# Mutating a minibinder against an Hpt domain protein

The target was an Hpt domain-containing protein from Cloacibacillus porcorum, and the sequence used may represent just one of its domains.

Target sequence: MGNAPLFEKMLCKFLTDQSFSEARKSFESCEWQSFMRNVHTLKGLSGNLSINVIYNTASQIVSLLRANDLEGAKALFPSLEEEYGAVSKAIGLAAEAD

Starting minibinder, 86 residues: MSEEERRRERRRRAIRRLAKLAALARELAAGPPSPEEEAELRRMIEEIGREFRADSEGDDADEAARNFVRFHHRFVDEVLERRRSQ

Backbone model:
């Protein structure tokens, strides 16, 4: 019982987490510190669930932002959007079966 | 193979790994595993971690993969520990 709730907590955290939506708002508002913070949170959540496609793109965005390559980071955000959408849909279906 | 095809393939693998993790969680919730079942679950955790590392990029991908493996072995450890304390 105790350990199954930990995994379910991580899955529920990913499904209910606001980091992606806040990253999108920050991107649209040009709030780059907030953008980096939220993408970094999404990276961590993705790693805990072995979601490499989100983890990879989020890692690249954070690395570029830390290197002050804003244009490189901005160019990758559409890829993160696509990956997040596809994975969230798949996770939503799996969560219904739980 | 094209880069877009490689990305789709990595996405499919990620979704399969999520299904395996959900199945692992259900097995642990159903009750403590036998020693043979425990060994299989731990082997699955290691395999998923290796797949995640192979498909991952970034400065800290090695650490992320190690953290993944550690977290999920902890799931198994805690289930077995609760059984011993009953």
């Amino acid at each position: 019982m105790g350990n199954a709730p930990l995994f379910e907590k991580m899955l529920c955290k990913f499904l209910t987490d606001q980091s992606f939506s806040e990253a999108r708002k920050s991107f649209e508002s040009c709030e780059w510190q907030s953008f980096m913070r939220n993408v970094h949170t999404l990276k961590g959540l993705s790693g805990n669930l072995s979601i490499n496609v989100i983890y990879n793109t989020a890692s690249q965005i954070v690395s570029l932002l830390r290197a002050n390559d804003l244009e490189g980071a901005k160019a990758l955000f559409p890829s993160l959007e696509e990956e997040y959408g596809a994975v969230s849909k798949a996770i939503g279906l799996a969560a219904e079966a739980d | 193979m094209s880069e877009e095809e490689r990305r789709r393939e990595r996405r499919r693998r990620a979704i399969r790994r999520l299904a395996k993790l959900a199945a692992l969680a259900r097995e642990l919730a159903a009750g403590p595993p036998s020693p043979e079942e425990e060994a299989e679950l731990r082997r699955m955790i290691e395999e998923i971690g290796r797949e995640f590392r192979a498909d991952s990029e970034g400065d800290d991908a090695d650490e992320a993969a190690r953290n993944f493996v550690r977290f999920h072995h902890r799931f198994v450890d805690e289930v077995l520990e609760r059984r011993r304390s009953q």

The site was largely helical. It included nonpolar target residues such as F7, L49 and I51, alongside polar ones such as N52, N56 and E83.

All structures and binding changes described here were predicted by computation, not observed in an experiment. Each candidate was made from the best design so far, the incumbent, and compared with it. Mutated positions always belong to the binder. The starting design could not be placed reliably on the target, so what its residues touched was unknown.

## Candidate 1

The mutations were S to W at position 56, in a loop, and R to Y at position 82, in helix 3. The binder was predicted to hold the target more loosely than the incumbent did. Both introduced aromatic rings, but no dependable pose emerged to explain the loss.

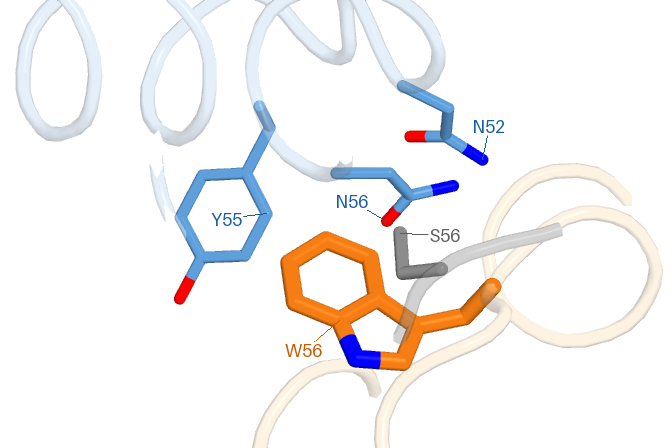
S to W at position 56, with the old side chain gray, the new one orange, and target N52, Y55 and N56 blue. Throughout, dashed lines are the polar contacts of just the one model drawn; the discussion ignores those that don't recur across predictions.

## Candidate 2

L to Y at position 18 (helix 1) accompanied F to S at position 75 (helix 3). Modeling suggested that the binder lost affinity. Its placement stayed uncertain, though making two greasy positions more polar may have cost hydrophobic packing.

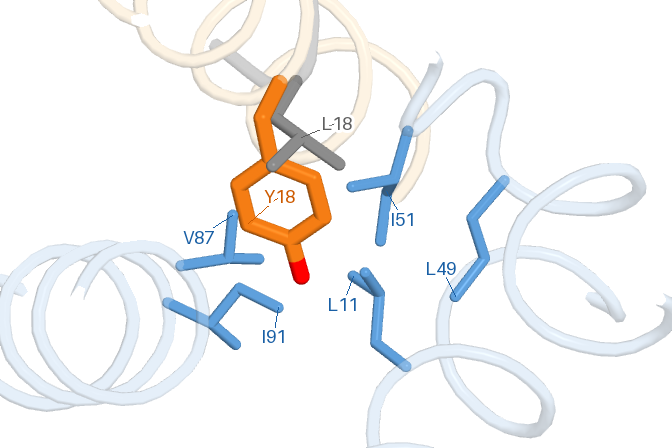
L to Y at position 18, with target L49, I51 and I91.

## Candidate 3

D to E at position 55 (helix 2) was paired with S to T at position 56 in the loop. Predicted binding was roughly equivalent to the incumbent's, so neither was kept. Contacts could nevertheless be assigned: binder E55 lay against target N52 and hydrogen-bonded to it, with backbone hydrogen bonds to N52 and N56. Binder T56 rested on target Y55.

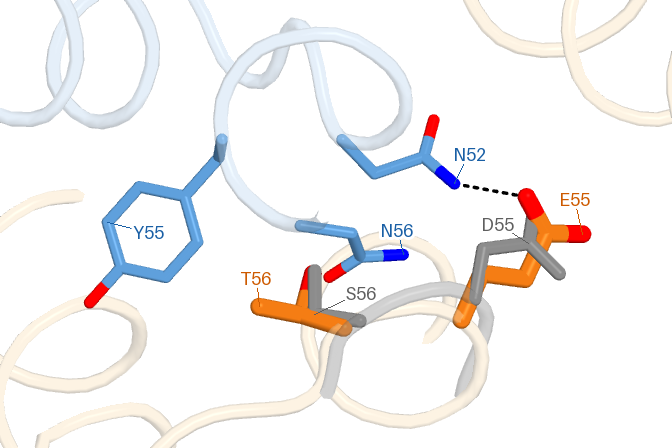
D to E at position 55 and S to T at position 56, with target N52, Y55 and N56.

## Candidate 4

Helix 1 received L to Y at position 21 and A to P at position 25. This sequence bound more loosely in the prediction. No contacts could be trusted, but proline lacks a backbone amide hydrogen and may have disrupted the helix.

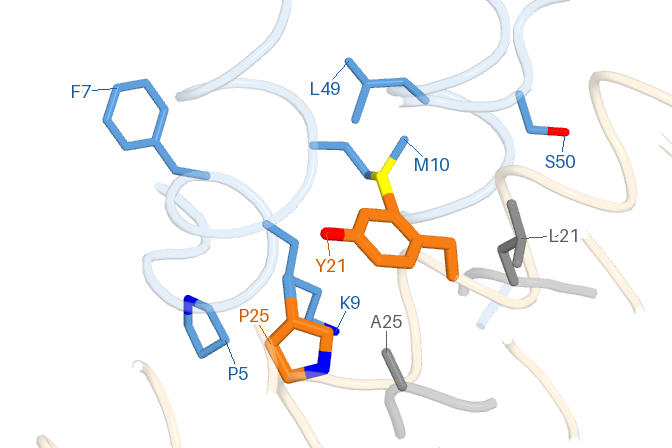
L to Y at position 21 and A to P at position 25, with target F7, M10 and L49.

## Candidate 5

F to Q at position 52 (helix 2) came with F to H at position 68 (helix 3). The binder was expected to bind less tightly. Its pose was unresolved, although polar replacements for two phenylalanines plausibly removed useful nonpolar surface.

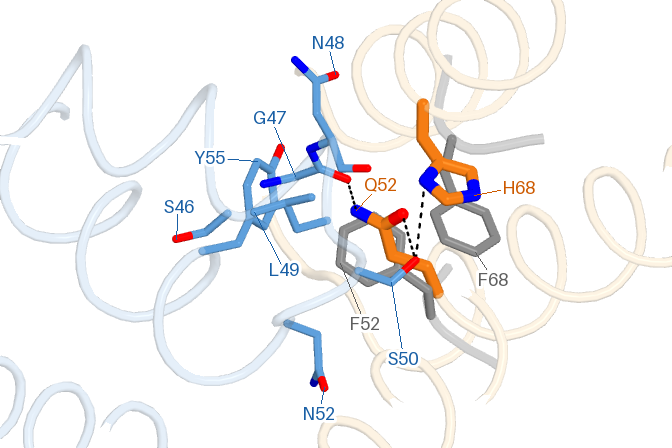
F to Q at position 52 and F to H at position 68, with target G47, N48, S50 and Y55.

## Candidate 6

R to I at position 17 (helix 1) joined F to M at position 52 (helix 2). Computed binding appeared diminished. A charged hydrogen-bond donor and a rigid ring were both gone, and without a settled pose either could have mattered.

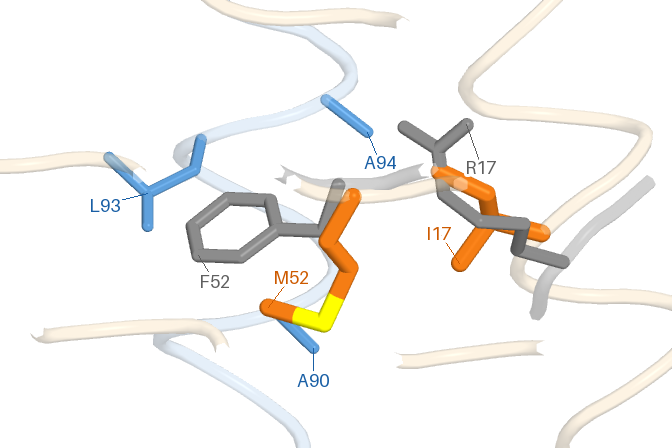
F to M at position 52 and R to I at position 17, with the old binder overlaid on the new pose beside target A90, L93 and A94.

## Candidate 7

After R to L at position 17 (helix 1) and D to N at position 77 (helix 3), the binder's predicted hold was looser than the incumbent's. Each mutation removed a charge, but there were no reliable contacts to interpret.

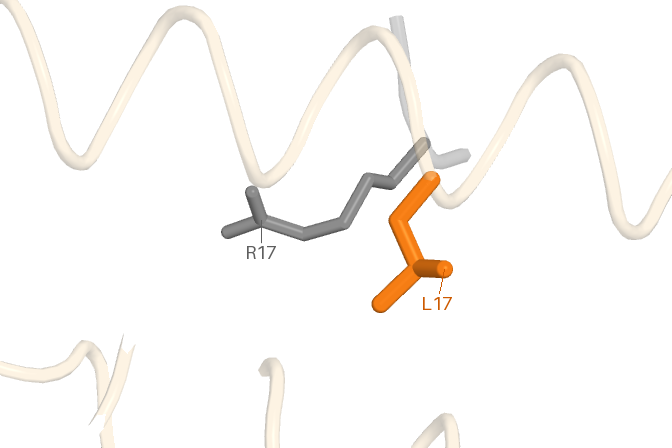
R to L at position 17, with the old binder overlaid on the new pose and no target residue near enough to draw.

## Candidate 8

D to E at position 55 (helix 2) was combined with E to D at position 57 (loop). Modeling suggested that the binder roughly retained its affinity, and the incumbent stayed. Placement was again uncertain, and conserving both negative charges may have limited the effect.

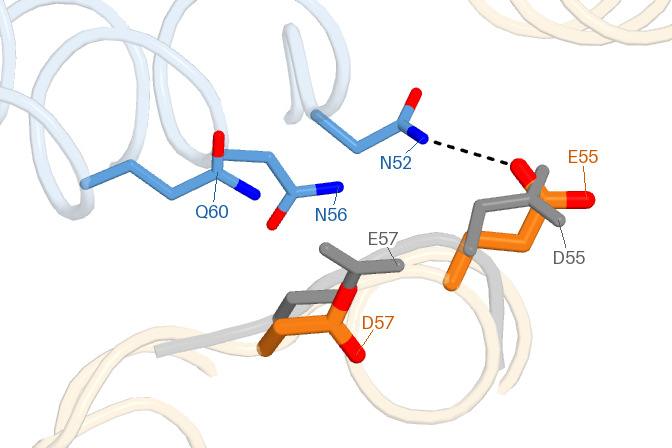
D to E at position 55 and E to D at position 57, with target N52, N56 and Q60.

## Candidate 9

Helix 3 took A to P at position 64 and F to V at position 71. Predicted binding was weaker than the incumbent's. Helix distortion by proline or loss of the large ring could account for this, though no firm pose supported either idea.

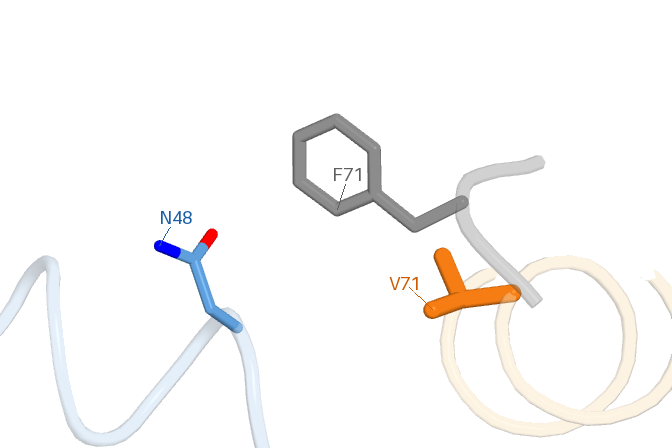
F to V at position 71, with target N48.

## Candidate 10

The sequence containing R to A at position 17 (helix 1) and F to L at position 75 (helix 3) was modeled as binding more loosely. Its contacts were undetermined. Isoleucine, leucine and alanine at position 17 had now all accompanied losses, suggesting a role for the arginine, although none was tested alone.

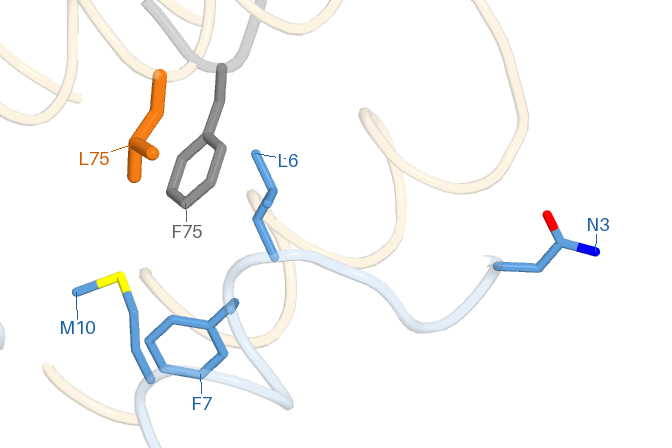
F to L at position 75, with target N3, L6, F7 and M10.

## Candidate 11

With I to S at position 48 (helix 2) and E to Y at position 78 (helix 3), the binder was expected to bind less tightly. The interface was too uncertain to reveal why.

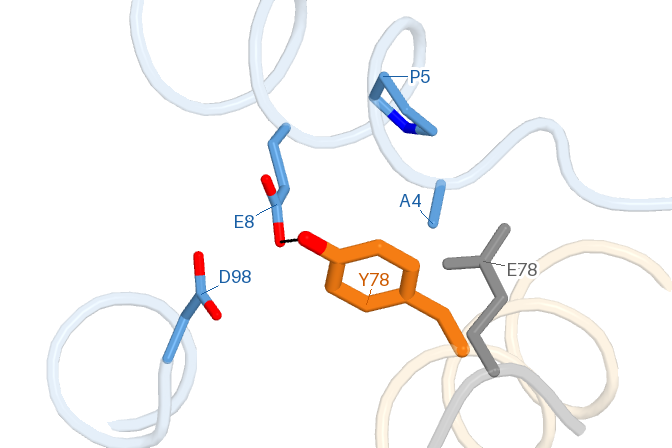
E to Y at position 78, with the old binder overlaid on the new pose beside target A4, P5, E8 and D98.

## Candidate 12

In the presence of L to F at position 21 (helix 1) and G to Q at position 58 (helix 3), predicted binding appeared diminished. Both mutations added bulk, but without a credible pose, crowding remained only a guess.

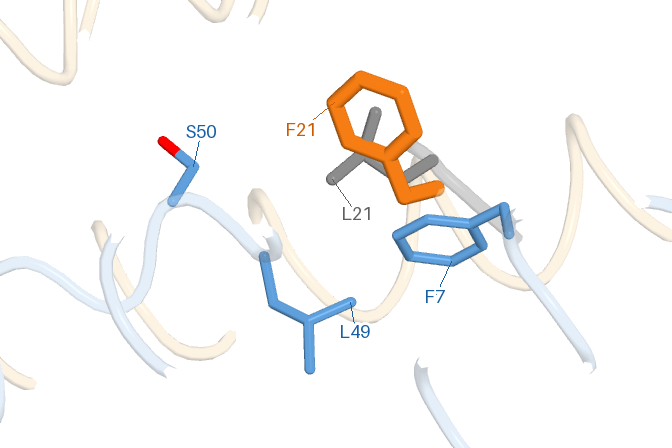
L to F at position 21, with target F7, L49 and S50.

## Candidate 13

Helix 1 received L to Y at position 21 and R to Y at position 26. The binder was predicted to hold on more loosely than the incumbent, and its placement was unclear. Every aromatic tried at position 21 had accompanied a loss, hinting at limited room, though always alongside another mutation.

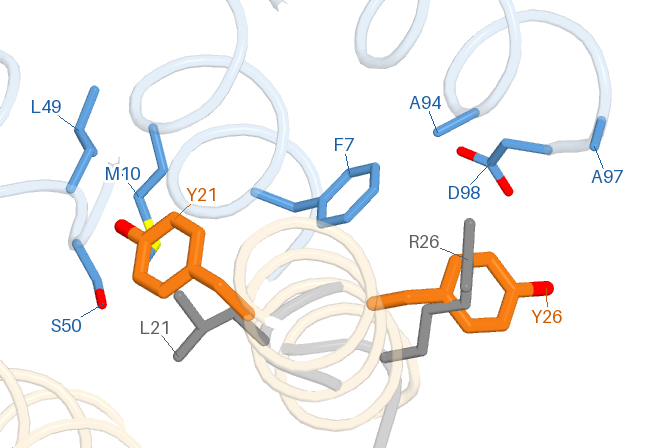
L to Y at position 21 and R to Y at position 26, with target F7, L49 and D98.

## Candidate 14

L to V at position 18 (helix 1) accompanied S to D at position 56 (loop). Modeling suggested a loss of affinity. No trustworthy contacts distinguished the effect of the shorter side chain from that of the added negative charge.

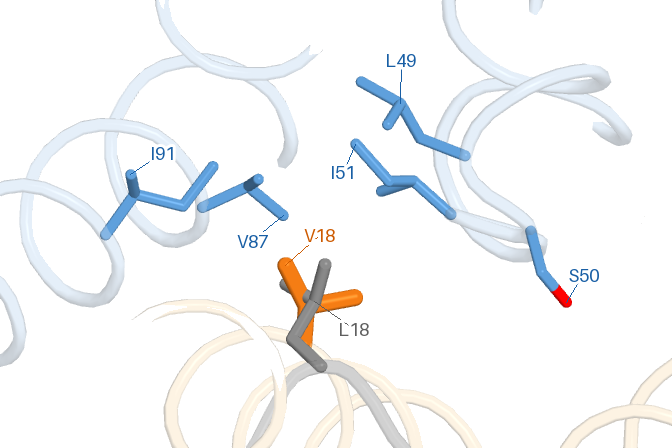
L to V at position 18, with target L49, I51 and I91.

## Candidate 15

S to T at position 56 (loop) came with R to W at position 83 (helix 3). Predicted binding was far stronger, and this candidate became the incumbent.

Binder T56 sat against target Y55, and binder W83 against target M1. Threonine's extra methyl group could suit the tyrosine ring, while tryptophan offered methionine a broad nonpolar face. T56 had also met Y55 in candidate 3 without a net gain, which pointed toward W83 or the combination, but neither mutation was isolated.

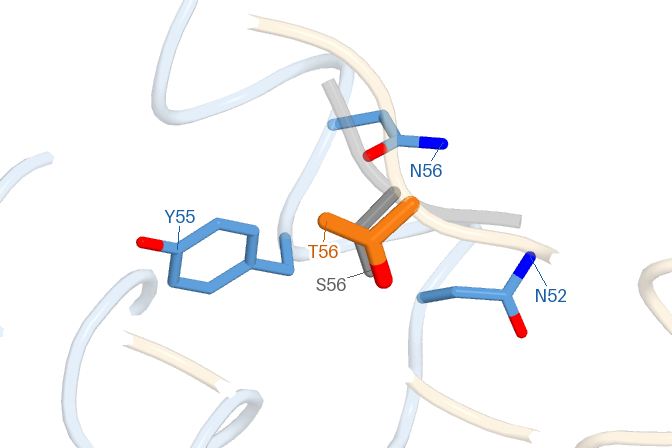
S to T at position 56, with target N52, Y55 and N56.

## Candidate 16

Helix 1 took E to R at position 4 and R to Q at position 10. Binder E4 had no persistent target contact, and R10 only grazed target N52 and V53. The sequence was computed to bind more tightly, and both mutations were carried forward.

Binder Q10 hydrogen-bonded to target N52, while R4 found no steady partner. Elsewhere, binder R7 lost its packing against target E83. Pairing the glutamine and asparagine amides may have helped, although a contribution from position 4 could not be excluded.

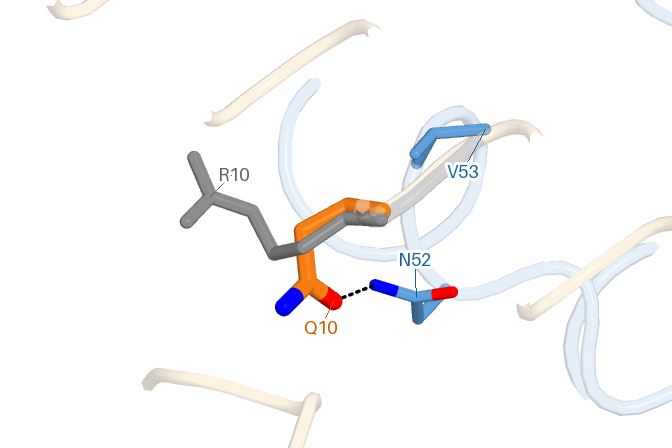
R to Q at position 10, with target N52 and V53.

## Candidate 17

The mutations were I to L at position 15 and L to V at position 18, both in helix 1. Binder I15 had touched target A90, and L18 had touched target L49, I51 and I91. The binder was expected to bind more tightly and became the incumbent.

L15 still met target A90, whereas V18 kept only I51. Binder R82 gained a hydrogen bond to target N3, and binder F52 lost contact with target G47. The local contacts did not explain the gain, which perhaps reflected a shift in seating. V18 had also appeared in the unfavorable candidate 14, so it was no guarantee of improvement.

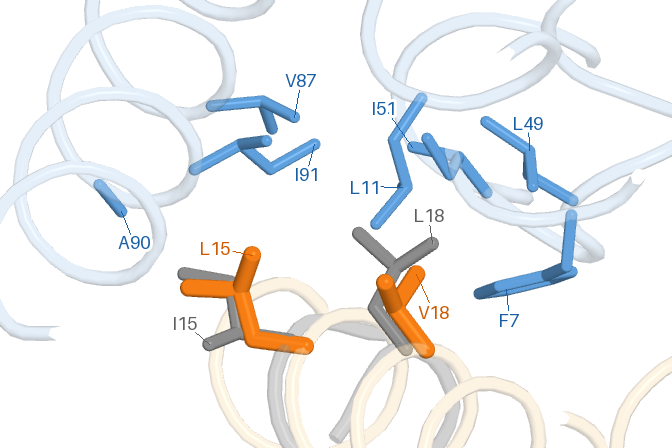
L to V at position 18 and I to L at position 15, with target L49, I51, A90 and I91.

## Candidate 18

E to D at position 57 (loop) joined G to P at position 58 (helix 3). Binder E57 had made a backbone hydrogen bond to target N56, while G58 had no lasting contact. Predicted binding appeared enhanced, and both mutations were kept.

D57 preserved that bond, nestled against N56 and hydrogen-bonded to target Q60. Binder F52 gained packing with target G47 and Y55, while binder D60 lost a salt bridge to target K43 and a hydrogen bond to Y55. P58 made no steady contact but may have stiffened the start of its helix, where proline is often tolerated. D57 had brought no net gain in candidate 8, so its context probably mattered.

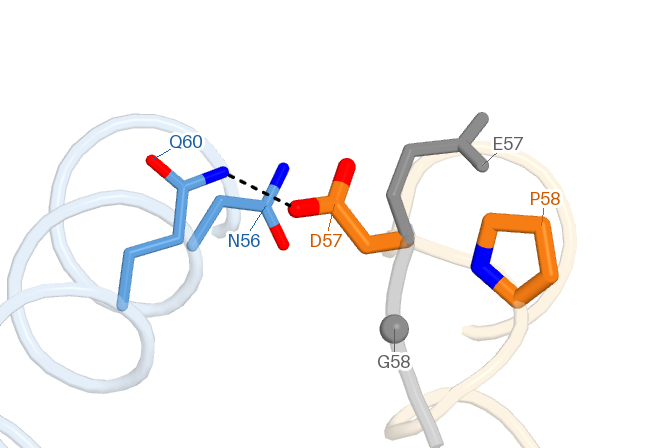
E to D at position 57 and G to P at position 58, with target N56 and Q60.

## The final design and what the target wants

Candidate 18 was the best overall, with a confidently modeled interface and far better predicted binding than the start. It carried R4, Q10, L15, V18, T56, D57, P58 and W83.

Final sequence: MSERERRREQRRRALRRVAKLAALARELAAGPPSPEEEAELRRMIEEIGREFRADTDPDDADEAARNFVRFHHRFVDEVLERWRSQ

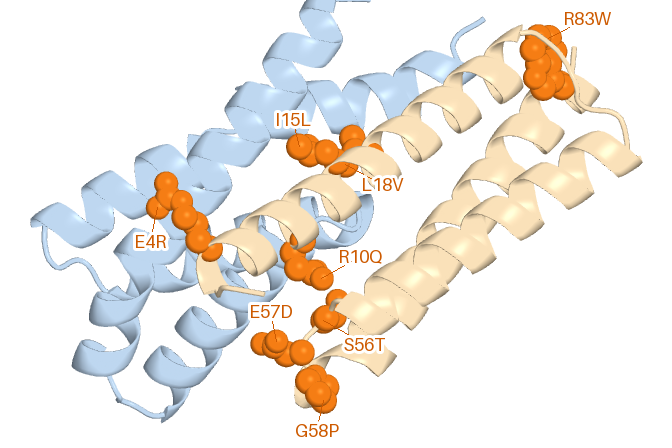
The final complex, with the target pale blue, the binder pale orange and the mutated side chains as orange spheres.

The predictions favored small or aliphatic side chains along helix 1: binder A14 and V18 against target I51, L15 against A90, L21 against L49, and A22 and A25 against F7. Binder phenylalanines 52, 68, 71 and 75 covered a surface including target Y55, S50, N48, M10 and L6.

Polar partners completed the modeled interface. Binder Q10, R17 and D55 hydrogen-bonded to target N52, while binder R7 and R11 formed salt bridges with target E83, as R26 did with D98. Around the loop, the predictions favored threonine against target Y55 and aspartate beside target N56 and Q60, followed by proline. Binder W83 arrived with the largest gain, although its contact with target M1 did not persist.

The predictions disfavored designs that replaced R17 or those phenylalanines, or that placed aromatics at position 21, tryptophan or aspartate at 56, or proline at 25 or 64. Because mutations always came in pairs, each of these cautions remains an inference.